The target is a YbaB/EbfC family DNA-binding protein from Pseudonocardiaceae.

Target sequence: MAHYRDQRASALDYQRRLGEVAATATSPRRVVSVTVGGQGQVTDVSFPTGAYKRMAPAELASAILSTIAEARDKALDEAADLLAPMLPPGLDARQVMRGQADIGAVLPPEPPVVGLTEEEL

Starting nanobody, numbered sequentially along the chain: QVQLVESGGGLVQAGGSLRLSCAASRRTGEIGKMAWFRQAPGKEREFVAKIYWSDGDATYGDSVKGRFTISRDKGKNTVYLQMDSLKPEDTAVYYCAAKYLLVSGGSVSFYIYWGQGTQVTVSS

In silico complex, binder last:
Amino acid sequence: MAHYRDQRASALDYQRRLGEVAATATSPRRVVSVTVGGQGQVTDVSFPTGAYKRMAPAELASAILSTIAEARDKALDEAADLLAPMLPPGLDARQVMRGQADIGAVLPPEPPVVGLTEEEL
Amino acid sequence: QVQLVESGGGLVQAGGSLRLSCAASRRTGEIGKMAWFRQAPGKEREFVAKIYWSDGDATYGDSVKGRFTISRDKGKNTVYLQMDSLKPEDTAVYYCAAKYLLVSGGSVSFYIYWGQGTQVTVSS
Repeated sequence: MAHYRDQRASALDYQRRLGEVAATATSPRRVVSVTVGGQGQVTDVSFPTGAYKRMAPAELASAILSTIAEARDKALDEAADLLAPMLPPGLDARQVMRGQADIGAVLPPEPPVVGLTEEEL
Repeated sequence: QVQLVESGGGLVQAGGSLRLSCAASRRTGEIGKMAWFRQAPGKEREFVAKIYWSDGDATYGDSVKGRFTISRDKGKNTVYLQMDSLKPEDTAVYYCAAKYLLVSGGSVSFYIYWGQGTQVTVSS
């Protein structure tokens, strides 16, 4: 019972802290700034300068899209950092948050230690 | 296709310093962030540092905080790792990684690229 209550309290604290995540990214030349919450939701889009007034619509749309993507990636990093202490060793918080995405999956595997298999141990 | 080229590794005495560089040789999108990881023989790959490209915000692994500094030069598409107060336990192959984003046709895609690694050896 005490162990269950500790795990439940930790999960409720995670949900509370996740609700407080607000990650902001700003585009080059400060054209656009985007804030994203812990669940990936865009909560603010602002134009800190007047630079947007001199941009073609396609150029501005591209800046907005890339800035949203950067802010969402940053928010995912923050959410994953909150989740990581609750995961078993060896599980990647970002992979858990996004399904199968994993930086480790794109690295070449280490060469095997020669002669060491379960059958040989 | 993006190639990441690390440089600056080598042999150094404990207490010494090294500066690693990682340059992106081609650009087919925007860099969102770059990072350094390291792997010692027989150990799991360890996060060292990351930097968000647009604002320069940086995060460090616990084992290197206060000794290592990550920085970038946006004009050269290069990330740096200044390693000070080096210890024998810092001996590892250091890998550069970059997360790119590409905006095309109203969509955003992410791509992760890794360098081949550079050896850092710290002698006692």

Every structure and outcome described here reflects how a structure prediction model sees the interface, and none comes from an experiment.

## Step 1: E30T/K99D

The double substitution E30T/K99D scores far below the starting sequence, which remains the parent sequence. In the parent, K99 of CDR3 lies against target D73 and forms a salt bridge with it, while E30 of CDR1 only grazes target S66. The variant cannot be placed on the target with confidence. An aspartate facing D73 would turn attraction into repulsion, a plausible cause, although the two substitutions are not tested separately.

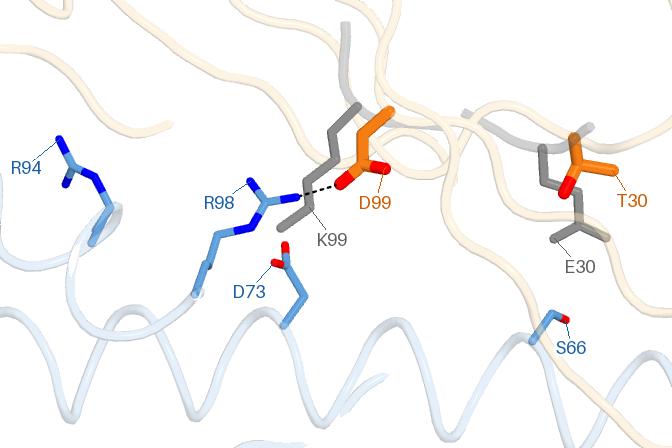
K99D and E30T near target S66, D73, R94 and R98, with old side chains in gray, new ones in orange and target residues in blue. In every panel, a dashed line is a polar contact in that particular model; the text follows the consensus of the predictions, so the two can differ.

## Step 2: V108Y

V108Y, in CDR3, scores above the parent sequence and is carried forward. Like valine, tyrosine rests on L65 and A69 of a target helix, but it also reaches target R72 with a hydrogen bond. The pose shifts, and binder S54 loses its hydrogen bond to target E70. The net gain probably comes from a side chain that can both cover a nonpolar patch and engage its polar edge.

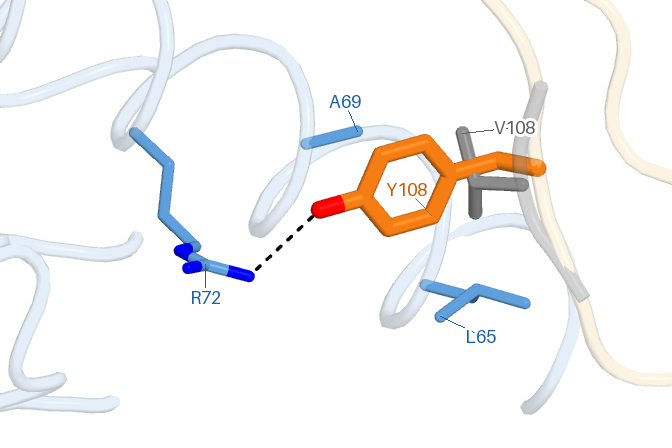
V108Y beside target L65, A69 and R72.

## Step 3: Y52R/S107K

With Y52R/S107K, the design scores far below the parent sequence and is discarded. Y52 of CDR2 ordinarily leans on target K74 and hydrogen-bonds to D77, whereas S107 of CDR3 merely brushes target L65. No reliable pose emerges for the variant. Removing the ring and placing a positive charge beside K74 may be responsible, but S107K could also contribute.

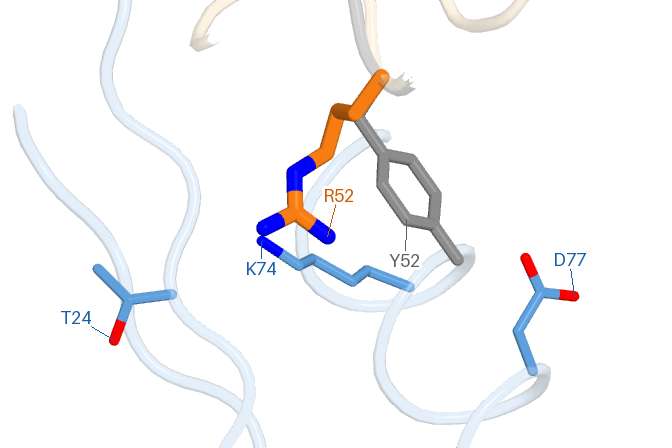
Y52R laid onto the parent's pose, with target T24, K74 and D77.

## Step 4: S107R/I112V

The CDR3 pair S107R/I112V scores above the parent sequence, and both substitutions are kept. Arginine at 107 has no more contact with target L65 than serine does. V112, however, packs against L121, the target's last residue, where isoleucine has no stable partner, and in the shifted pose binder K99 meets L121 too. The new packing at the target's tail may explain the improvement, though neither substitution can be credited alone.

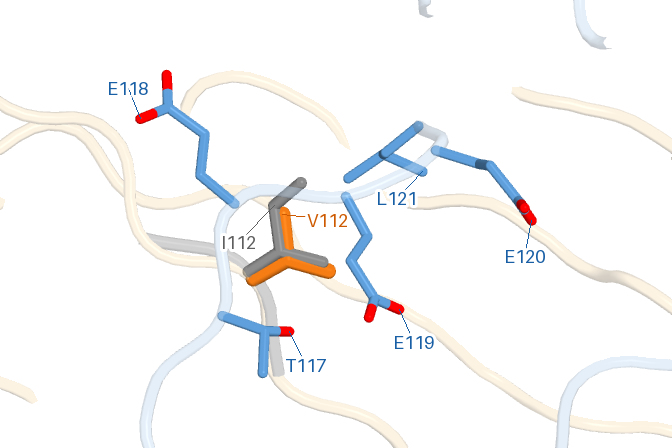
I112V near target T117 to L121, with the old binder laid onto the new pose.

## Step 5: Y108V

The reversion Y108V scores below the parent sequence, so tyrosine stays. Valine still covers target L65 and A69 but cannot hydrogen-bond to R72. This agrees with step 2 in a different sequence background and suggests that the reach and polar tip of tyrosine add something to hydrophobic packing.

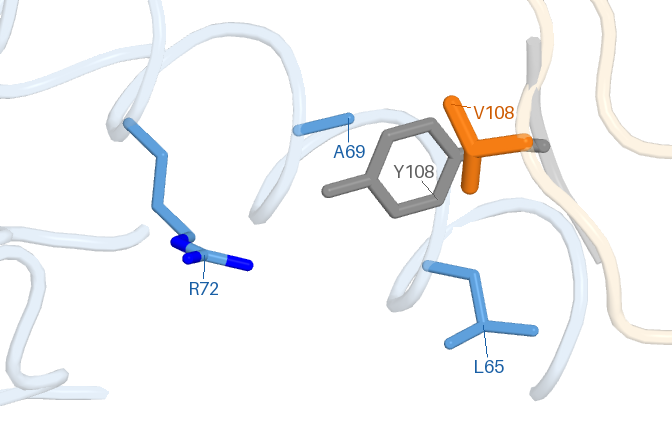
Y108V with target L65, A69 and R72.

## Step 6: E30L/Y111V

Combining E30L in CDR1 with Y111V in CDR3 gives a design that scores below the parent sequence and is not retained. Leucine removes a negative charge from the vicinity of target E70 but finds no lasting contact of its own. Valine gives up the tyrosine's packing against target L116 and only skims E118, while binder V103 loses contact with target L65. The lost packing may outweigh any relief of repulsion.

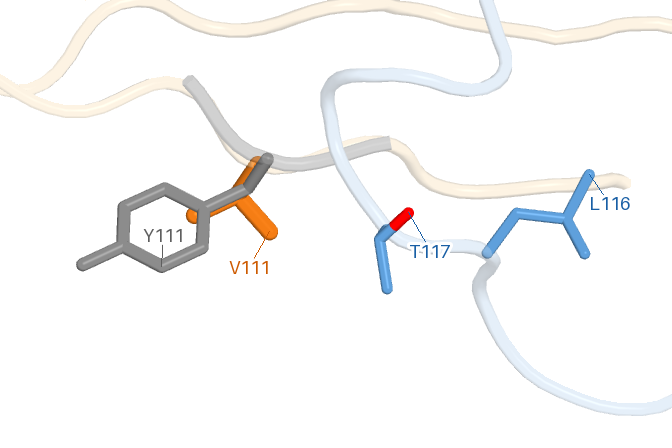
Y111V beside target L116 and T117.

## Step 7: Y113L

Y113L scores about level with the parent sequence, which is left unchanged. This tyrosine, at the end of CDR3, has only a glancing contact with target G115, and leucine has no persistent one. The position appears to contribute little to the interface.

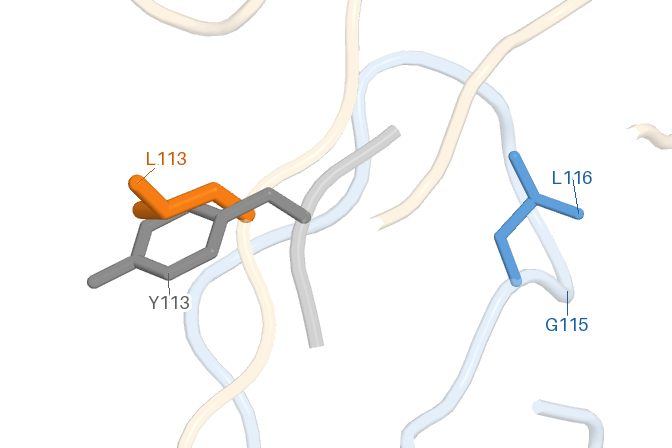
Y113L near target G115 and L116.

## Step 8: Y52R/R107Y

Y52R/R107Y scores far below the parent sequence and is set aside. The prediction settles on no dependable pose, so only the parent's contacts can be read: binder R107 is marginal to target L65, while Y52 engages target K74 and D77. Y52R has now fared badly with two different residues at 107, which makes it the likelier cause, although it is not tested alone.

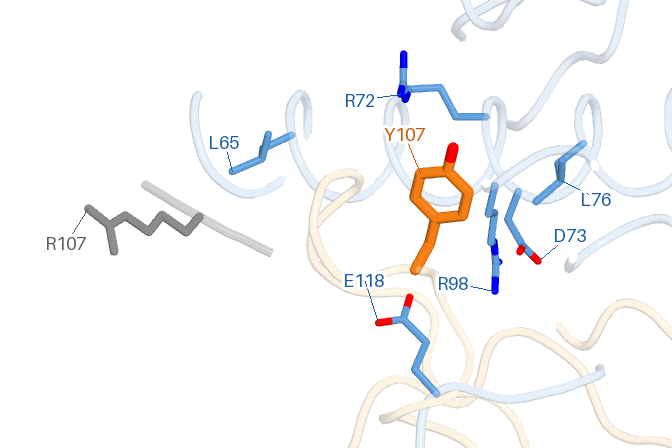
R107Y laid onto the parent's pose, with target L65, R72, D73, L76, R98 and E118.

## Step 9: S54R

In CDR2, S54R scores above the parent sequence, and the variant becomes the new parent. Serine scarcely reaches target T26 and E70. With a shift in pose, arginine lies along E70 and hydrogen-bonds to the backbone of T26 and to target S66 and T67. Its length and multiple hydrogen-bond donors seem to suit this site, where one side chain can link a target strand to the neighboring helix.

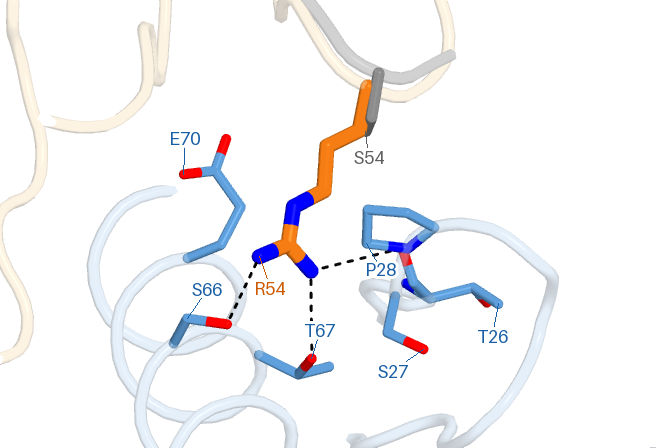
S54R among target T26, S27, P28, S66, T67 and E70.

## Step 10: F110L/Y111K

The adjacent CDR3 substitutions F110L/Y111K score below the parent sequence and are dropped. F110 sits against target A69 and D73, whereas leucine makes only faint contact with D73, E118 and E119. The pose moves, and binder K99 no longer packs against D73. Position 111 has no stable contact in either the current parent or the variant, so loss of the phenylalanine ring is the more apparent explanation, though an effect of the added charge cannot be excluded.

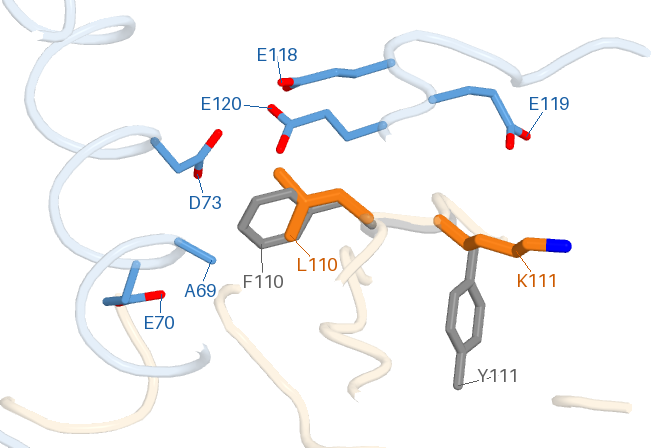
F110L/Y111K with target A69, E70, D73 and E118 to E120.

## Step 11: V103A/Y108L

The design carrying V103A/Y108L scores far below the parent sequence, and neither substitution is kept. Binder V103 fits against S62, L65 and S66 of the target helix, and the shorter alanine holds none of these contacts. Leucine at 108 meets L65 and S66 but lacks the tyrosine's packing with A69 and its bond to R72. Both changes plausibly loosen the fit of CDR3 along the helix, in unknown proportions.

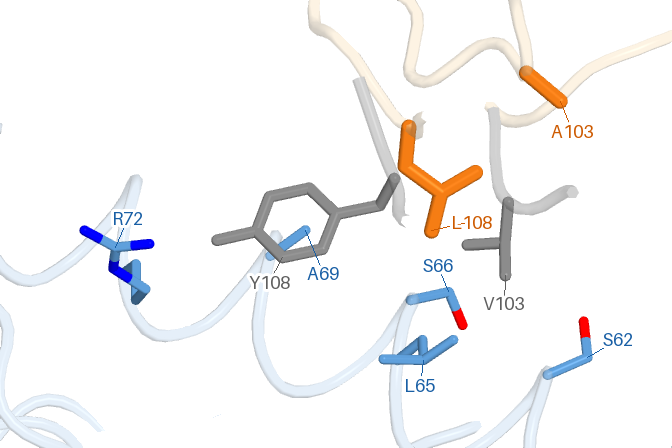
V103A/Y108L against target S62, L65, S66, A69 and R72.

## Step 12: Y108R

Y108R scores far below the parent sequence and is rejected. Arginine keeps contact with target L65 and hydrogen-bonds to S62 and S66, but it leaves A69 and R72. As the pose shifts, binder R54 loses its bonds to the target's T26 backbone and S66, and binder V103 parts from S62. Repulsion from R72 may redirect the arginine, whose new hydrogen bonds apparently do not make up for the contacts it disturbs.

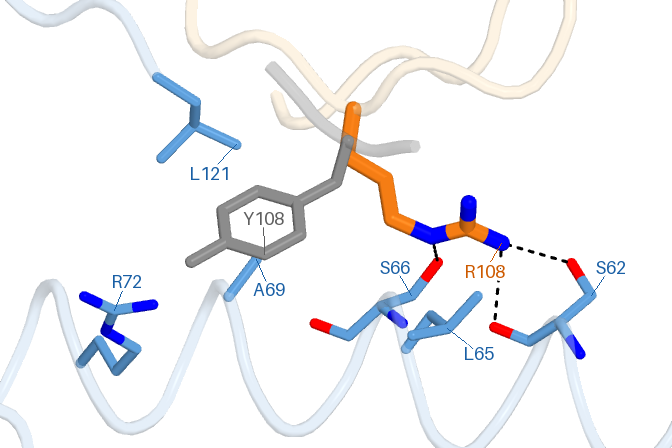
Y108R with target S62, L65, S66, A69, R72 and L121.

## Step 13: L101D

After L101D in CDR3, the design scores far below the parent sequence, so leucine is retained. Leucine covers target S66 and A69, while aspartate makes no consistent contact. In the altered pose, binder F110 leaves A69 and binder R54 loses its bond to the T26 backbone. Other contacts appear, including a salt bridge from R54 to target E70, without rescuing the design. A short, charged side chain is costly to bury and is probably a poor match for this uncharged patch.

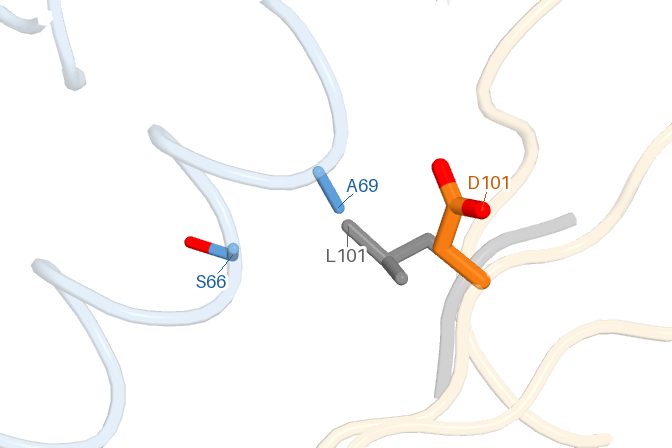
L101D beside target S66 and A69.

## Step 14: D55W

D55W, in CDR2, scores far below the parent sequence and is not adopted. The substitution trades a salt bridge with target K74 for packing against target T26. Binder R54 changes partners as well, gaining contact with target P28 and a salt bridge with E70 but losing its hydrogen bonds to S66 and T67. Added bulk seems unable to replace the charge pair and the hydrogen bonds next to it.

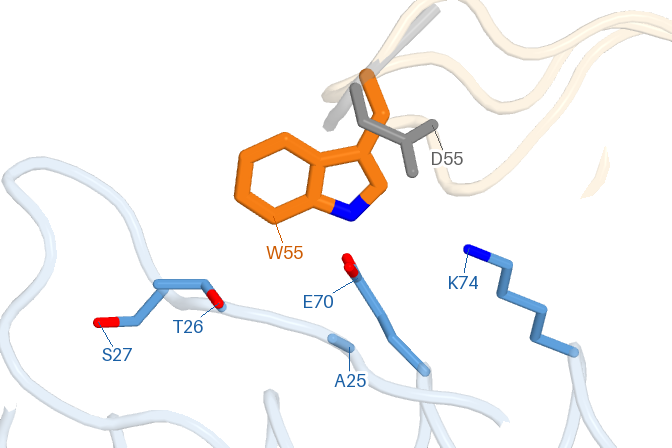
D55W near target A25, T26, S27, E70 and K74.

## Step 15: Y111E

Y111E scores roughly the same as the parent sequence, which stands. Neither side chain holds a contact with the target. Binder K99 is no longer close to the like charge of target R98, but this brings no evident benefit. In this background, position 111 appears to lie outside the working interface.

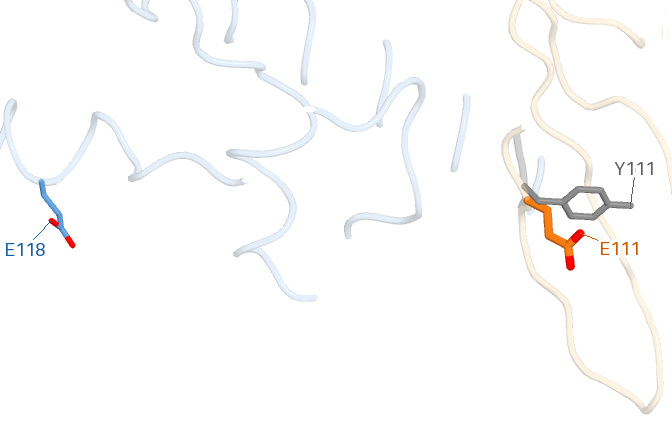
Y111E with target E118.

## The final design and the target's preferences

The best design is that of step 9, carrying S54R/S107R/V108Y/I112V. It scores far above the starting sequence, and its interface is predicted with moderate confidence.

Final sequence: QVQLVESGGGLVQAGGSLRLSCAASRRTGEIGKMAWFRQAPGKEREFVAKIYWRDGDATYGDSVKGRFTISRDKGKNTVYLQMDSLKPEDTAVYYCAAKYLLVSGGRYSFYVYWGQGTQVTVSS

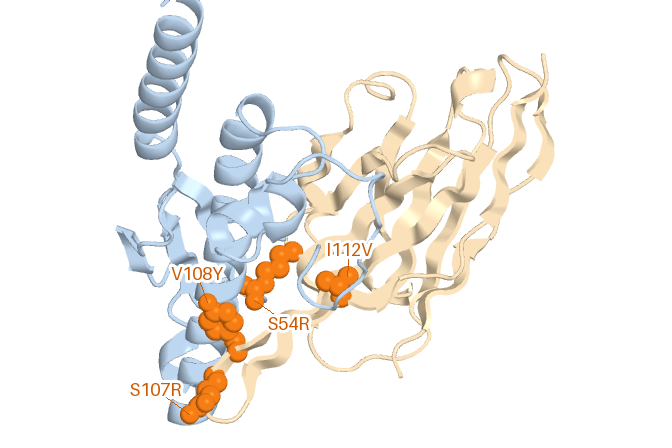
The final complex, with the target in pale blue, the binder in pale orange and side chains that differ from the start as orange spheres.

The predictions favor a binder whose CDR3 lays hydrophobic side chains along the target helix from S62 to D73. Binder L101, V103, Y108 and F110 provide this surface. Tyrosine is the best residue tried at 108, where it combines packing with a hydrogen bond to target R72. Binder V112 extends the interface to the target's tail, although its benefit is seen only together with R107.

Around this patch, the predictions favor matched polar groups: arginine at binder position 54 to span target T26, S66 and T67, aspartate at 55 opposite target K74, and probably tyrosine at 52 against K74 and D77. Binder K33, K50 and K99 pair with the target's acidic D73 and D77, though only K99 is varied, and never alone.

The predictions disfavor charge at binder positions 101 and 108 and tryptophan at 55. On the weaker evidence of paired substitutions, they also disfavor smaller side chains at 103 and 110, an acid at 99 and arginine at 52. Positions 111 and 113 each tolerate a single substitution and appear to offer more freedom.